Substitutions in a minibinder against a Planctomycetia phosphatase

The target was the catalytic domain of a dual specificity phosphatase from Planctomycetia.

Target sequence: MQEIEVGQLWVGHAMDTRDPHSLFDLGIRAVVDLAYEEPPTPLPRQLIYCRFPILDGAGNDAIVLQLALQTIVDLLRSGHRTLVACSAGMSRSPTLTAFALATFRGETPEAVLQRIAASRALEVKGPLWNEVAALFSKIR

Starting binder sequence: MKEVLVKPIFHKGGPVPIFIFIDDTILVYGFKTEKKAEEGLKKILARLRKKHPNYKFNITYVYEYQ

Folding the sequences together gives this model.
Amino acid sequence: MQEIEVGQLWVGHAMDTRDPHSLFDLGIRAVVDLAYEEPPTPLPRQLIYCRFPILDGAGNDAIVLQLALQTIVDLLRSGHRTLVACSAGMSRSPTLTAFALATFRGETPEAVLQRIAASRALEVKGPLWNEVAALFSKIR
Amino acid sequence: MKEVLVKPIFHKGGPVPIFIFIDDTILVYGFKTEKKAEEGLKKILARLRKKHPNYKFNITYVYEYQ
Repeated sequence: MQEIEVGQLWVGHAMDTRDPHSLFDLGIRAVVDLAYEEPPTPLPRQLIYCRFPILDGAGNDAIVLQLALQTIVDLLRSGHRTLVACSAGMSRSPTLTAFALATFRGETPEAVLQRIAASRALEVKGPLWNEVAALFSKIR
Repeated sequence: MKEVLVKPIFHKGGPVPIFIFIDDTILVYGFKTEKKAEEGLKKILARLRKKHPNYKFNITYVYEYQ
């Protein structure tokens, strides 16, 4: 997993959610799971676990995308150390993180995406990016 | 014929994000220096041209020097 907001937010993939020892070592208290195709991960009861089944592409229910985005923003504002994960960590978690941090810090989603890409290449689905972007103005 | 937009964004001394719009996907690469970005772009394009021999690649270099 990759720390994107120092001490506040990590972006990762499905395998990162399956290692609760590492989550505790980092002090992570919340896991936002975006992977439609991955089964829910059994996490220790002490962790906040939010699962939003998001497709990696077009066709997501707008309310699911909006709740996922707002949840990440709310976790950041409450000071919870949060992992945002999808299956491969290359599209859904970078996309939702980009717009959530743009809201939280007041920077552009593209600038956040660039920061995520500094450590590893990304393969973002354009239709997903566009659907989340259409909701961005509604996030507080 | 399918087209690919390649957009490297150079900053003086770095960083250099490279955005590549291909089919429905946005490939994003981050390089710390201009030299690494130039070397990396050559390798990335060679791989993509081999995988997609019938695509047309359009490269737009963006320079954000102050």

All structures and binding effects here are model predictions and should not be read as experimental findings.

The first candidate was L27H, and the predicted call was reduced binding. Leu27, on the binder's third strand, rested against the target's Glu123, and histidine kept that contact. The loss may reflect a more polar side chain making a poorer cover for the glutamate's hydrocarbon stem. The starting design remained the reference, the design to beat.

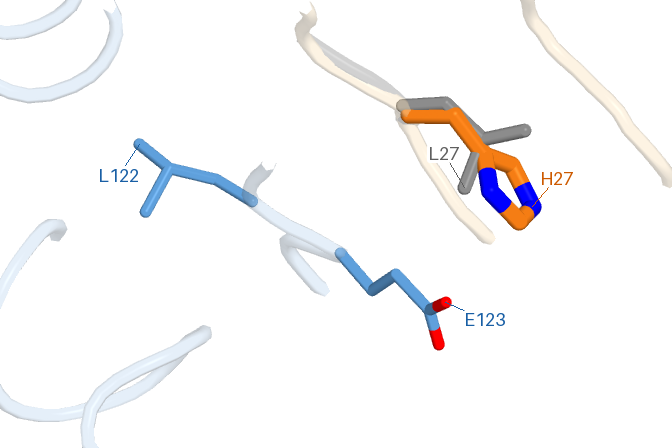
L27H beside the target's Leu122 and Glu123, with the old side chain gray, the new one orange and target residues blue. Throughout, dashed lines are the polar contacts of just the one model drawn; a bond that most other predictions lack is treated as absent in the text.

Y55D was annotated as affinity-enhancing in the prediction. Position 55 lies in a binder loop, where neither tyrosine nor aspartate made lasting contact with the target, so the contacts did not explain the gain. An indirect effect on the binder's fold or charge was possible. Y55D was carried forward as the new reference.

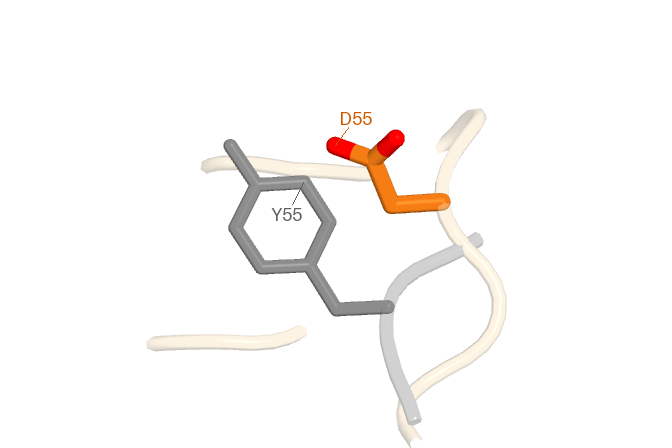
Y55D, with no target residue near enough to be drawn.

Set against that reference, D24N showed inferior predicted binding. Like aspartate, asparagine in this binder loop made a backbone hydrogen bond with the target's Gly126 and leaned on Pro127, but the neighboring Thr25 lost its hydrogen bond to the target's Lys125. The missing negative charge may have mattered: Asp24 had formed a salt bridge with Lys125 in the starting model, although that pairing was not evident in the reference.

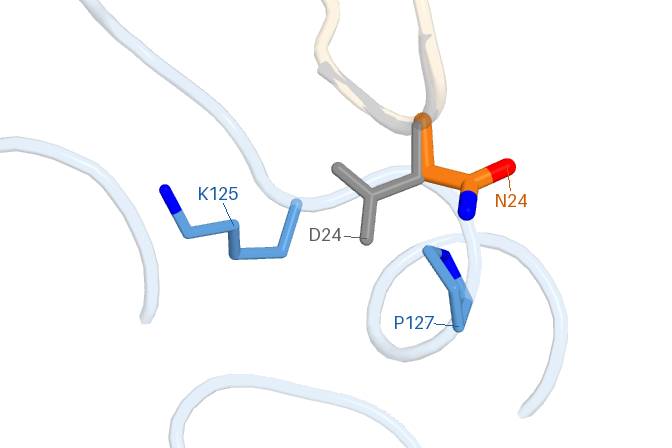
D24N with the target's Lys125 and Pro127.

With H11F, the target was predicted to be held far more weakly. His11, on the binder's first strand, only grazed the target's Gln114. Phenylalanine pressed against it more fully, while the binder's Thr25 lost its bond to Lys125. A larger, rigid ring may have been awkward beside this polar residue, and the added contact brought no benefit.

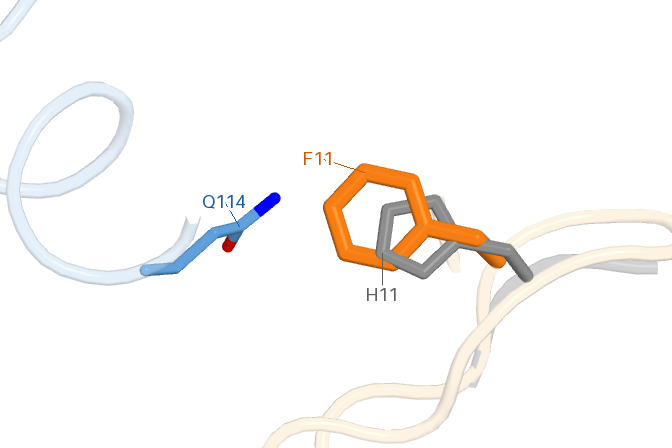
H11F with the target's Gln114.

For H11G, the predicted call was reduced binding. Removing the binder's side chain ended even the light touch on the target's Gln114. Glycine also tends to destabilize strands, so the cost could have come from the fold as well as the interface.

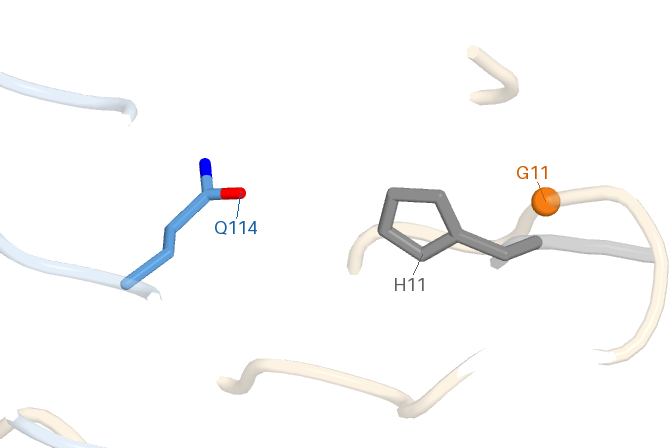
H11G with the target's Gln114.

Q66E was annotated as affinity-neutral in the model. The binder's C-terminal residue, on its fifth strand, brushed the target's Gln114 as either glutamine or glutamate. So marginal a contact apparently left the added charge little to affect, and the reference kept Gln66.

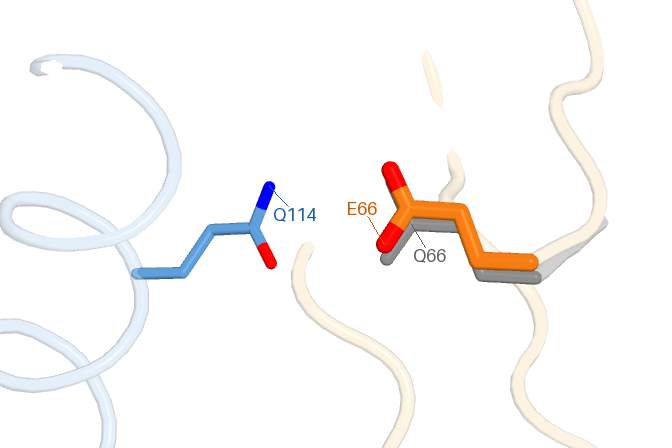
Q66E with the target's Gln114.

Compared with the reference, L27E was far inferior in predicted binding. Where the binder's leucine had lain against the target's Glu123, the glutamate variant could not be placed reliably on the target at all. Repulsion between neighboring carboxylates was a plausible cause, as was the loss of a hydrophobic side chain, but there were no dependable contacts to inspect.

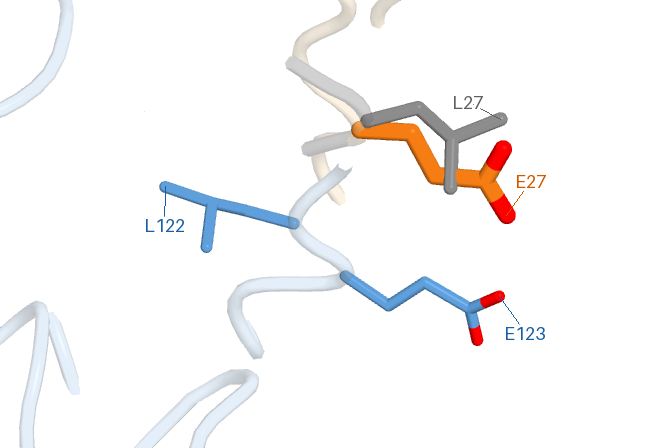
L27E laid onto the earlier design's pose, with the target's Leu122 and Glu123.

With H11L, the target was expected to be held about equally tightly. Leucine skimmed the target's Gln114 just as histidine had. Taken with phenylalanine and glycine, this suggested that binder position 11 was more sensitive to size than to polarity, with a medium side chain fitting best. His11 stayed.

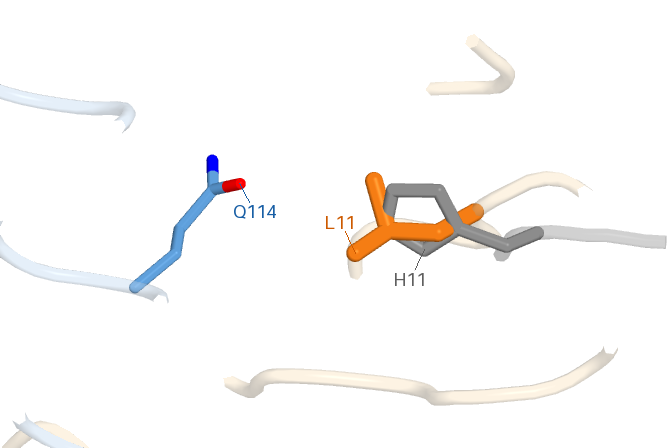
H11L with the target's Gln114.

L27Q drew a prediction of greatly reduced binding. The binder's leucine contact with Glu123 again gave way to an uncertain placement on the target. Since glutamine is uncharged, repulsion could not be the whole story at this position. The loss of hydrophobic character better fitted histidine, glutamate and glutamine together.

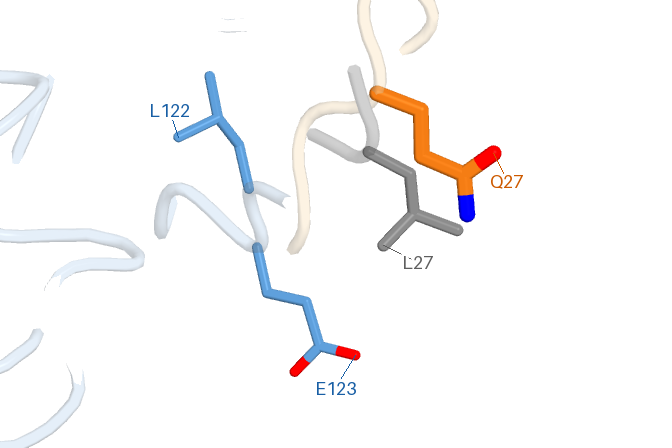
L27Q with the target's Leu122 and Glu123.

The computed annotation for Y29W was strongly affinity-reducing. Tyr29, on the binder's third strand, sat against Ala121 in a target loop. Tryptophan kept that contact, while the binder's Thr25 lost its bond to Lys125. The broader ring may have fitted poorly over the small alanine, though the contacts did little to explain so large a drop.

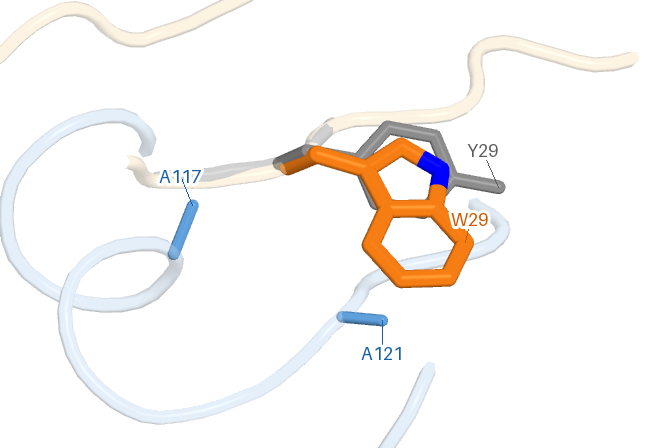
Y29W with the target's Ala117 and Ala121.

Against the reference, V28L had much poorer modelled binding. The binder's Val28 nestled against the target's Ala117 and Leu122 and made a backbone hydrogen bond with Leu122. Leucine preserved these and also reached Leu113, but the binder's Ile26 lost touch with the target's Gly126. The longer side chain may have nudged the third strand out of place, whereas compact, beta-branched valine is well suited to a strand in close quarters.

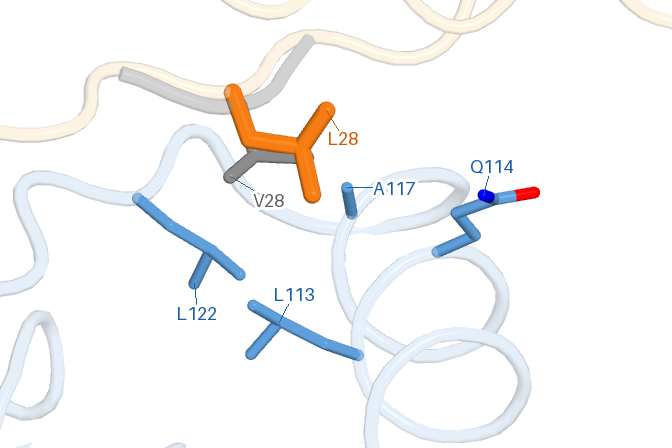
V28L with the target's Leu113, Gln114, Ala117 and Leu122.

With D24E, the predicted hold on the target was essentially unchanged. Glutamate retained the backbone bond to the target's Gly126 and the contact with Pro127. The binder's Thr25 lost its bond to Lys125, as it had with D24N, so that bond alone was unlikely to explain the earlier decline. Keeping a negative charge near the lysine seemed more important. Asp24 was retained.

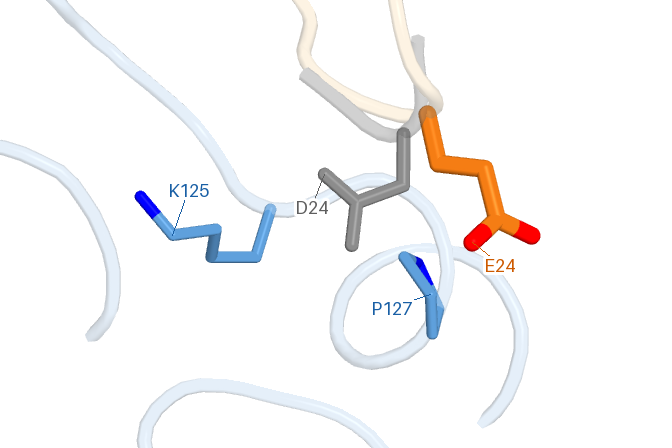
D24E with the target's Lys125 and Pro127.

For P17F, the predicted call was enhanced binding. Pro17, on the binder's second strand, had contacted only Gln114 on the target's helix, while phenylalanine spread across Gln114, Ala117 and Ala118. The binder's Ile9 also settled against Gln114 and His11 formed a hydrogen bond to it, although Thr25 lost its bond to Lys125. The small alanines probably left a shallow hydrophobic surface for the ring to cover, and replacing proline may also have made the strand more regular. P17F joined Y55D in the new reference.

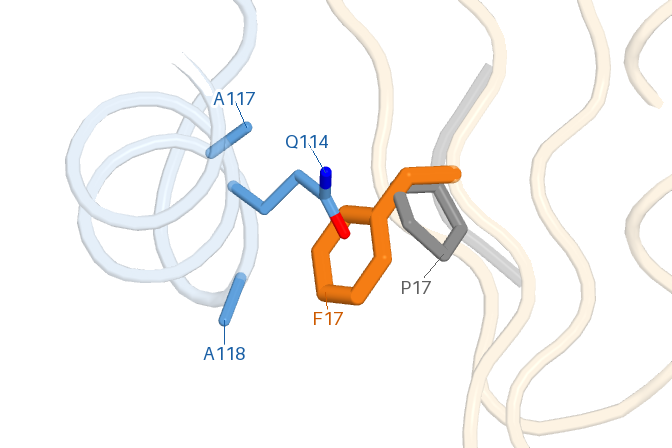
P17F with the target's Gln114, Ala117 and Ala118.

L27M was annotated as affinity-neutral in the prediction. Methionine only brushed the target's Leu122 and Glu123, where the binder's leucine had rested firmly on Glu123. That a lighter contact did as well suggested that being hydrophobic counted for more here than an exact fit. The reference kept Leu27.

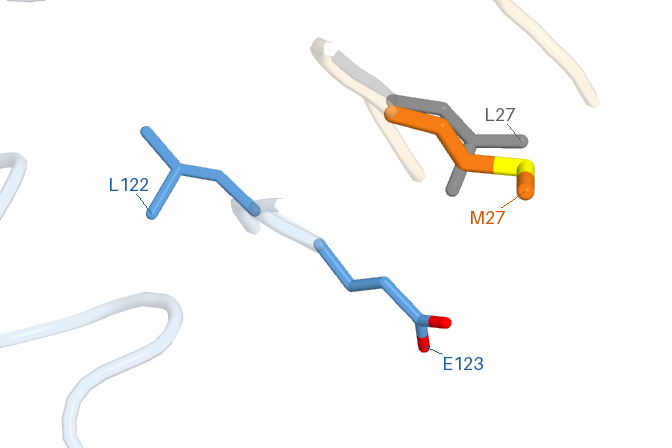
L27M with the target's Leu122 and Glu123.

Set beside the reference, D24Y was far inferior in computed binding. Tyrosine maintained the backbone bond to the target's Gly126 and the contact with Pro127, but the interface shifted elsewhere. The binder's Ile9, Phe19 and Ile26 came away from the target's Gln114, Leu113 and Trp129, respectively, while Val28 gained contact with Leu113. Like asparagine, tyrosine lacks the negative charge, and its bulk may have further disturbed how the binder sat.

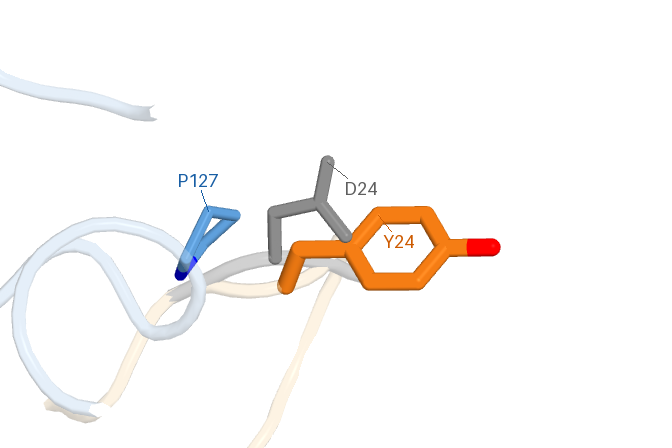
D24Y with the target's Pro127.

When Q66E was tried on the reference containing Phe17, the target was again expected to be held about as tightly. This time the binder's faint contact with the target's Gln114 disappeared. Losing it at no apparent cost reinforced the view that the terminus contributed little, and Gln66 stayed.

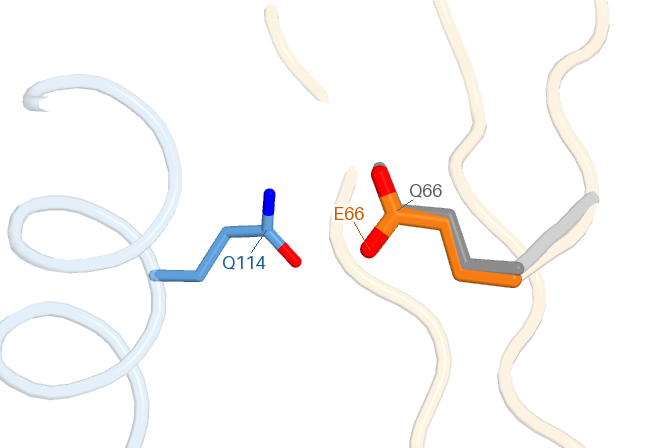
Q66E with the target's Gln114.

L27Q was also revisited on this reference, and the predicted call was sharply reduced binding. The variant could now be placed, with glutamine lying against the target's Glu123 as leucine had. However, the binder's Ile9 parted from Gln114 and Phe19 from Leu113, which Val28 contacted instead. A polar residue at position 27 appeared to unsettle the wider interface even with its own contact intact.

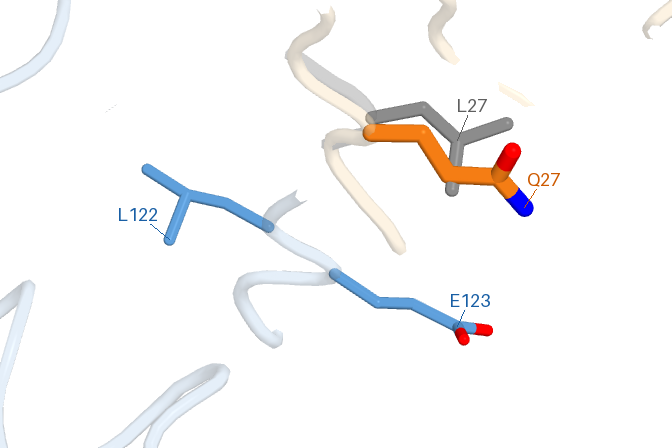
L27Q with the target's Leu122 and Glu123.

The modelled annotation for L27F was affinity-neutral. Phenylalanine took over leucine's contact with the target's Glu123. The binder's Thr25 regained its bond to Lys125, while Ile9 and Ile26 lost their contacts with Gln114 and Trp129. These changes may have offset one another, and the result fitted a position that accepted hydrophobic side chains of different shapes. Leu27 was kept.

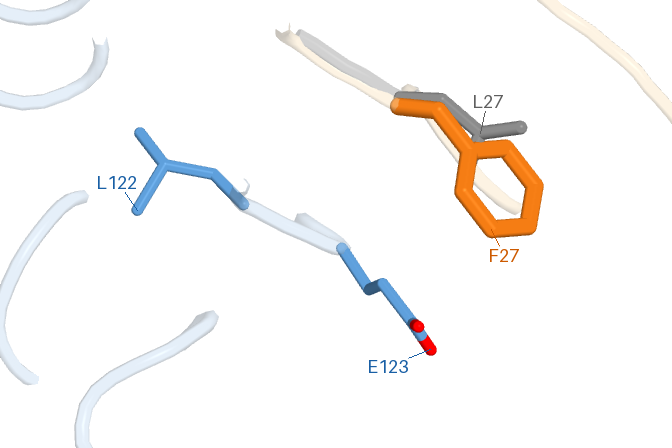
L27F with the target's Leu122 and Glu123.

The best design overall was P17F/Y55D. Its predicted binding was far better than that of the starting design, and its interface was modelled with confidence.

Final binder sequence: MKEVLVKPIFHKGGPVFIFIFIDDTILVYGFKTEKKAEEGLKKILARLRKKHPNDKFNITYVYEYQ

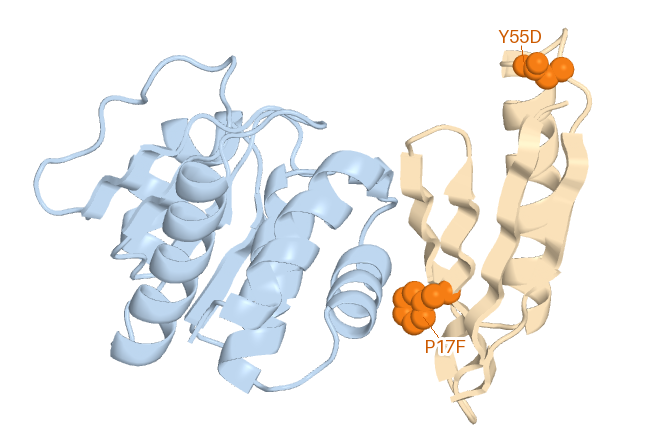
The final complex, with the target pale blue, the binder pale orange and the side chains that differ from the start as orange spheres.

For this target, the predictions favored a binder that paired edge to edge with the target's strand and covered the adjacent helix. Backbone hydrogen bonds ran from the binder's Val28 to Leu122, from Ile26 to Val124 and from Asp24 to Gly126. Ile26 also lay against the target's Val124, Gly126 and Trp129, and Thr25 against Glu123. Along the binder's pairing segment, the preference was for an acidic residue at 24, leucine, methionine or phenylalanine at 27, compact valine at 28 and tyrosine over tryptophan at 29.

On the helix, the predictions favored phenylalanine at binder position 17, covering the target's Gln114, Ala117 and Ala118. It was supported by Phe19 against Leu113 and Gln114, and by Ile9 and a medium-sized residue at 11 beside Gln114. Away from the interface, aspartate was preferred to tyrosine at 55 for reasons the contacts did not reveal, and position 66 accepted glutamine or glutamate.

The substitutions to avoid, by these predictions, were polar or acidic residues at binder position 27, loss of the charge at 24, glycine at 11, and the bulkier phenylalanine at 11, leucine at 28 and tryptophan at 29. Added bulk was favored only where the target's helix appeared to have room for it.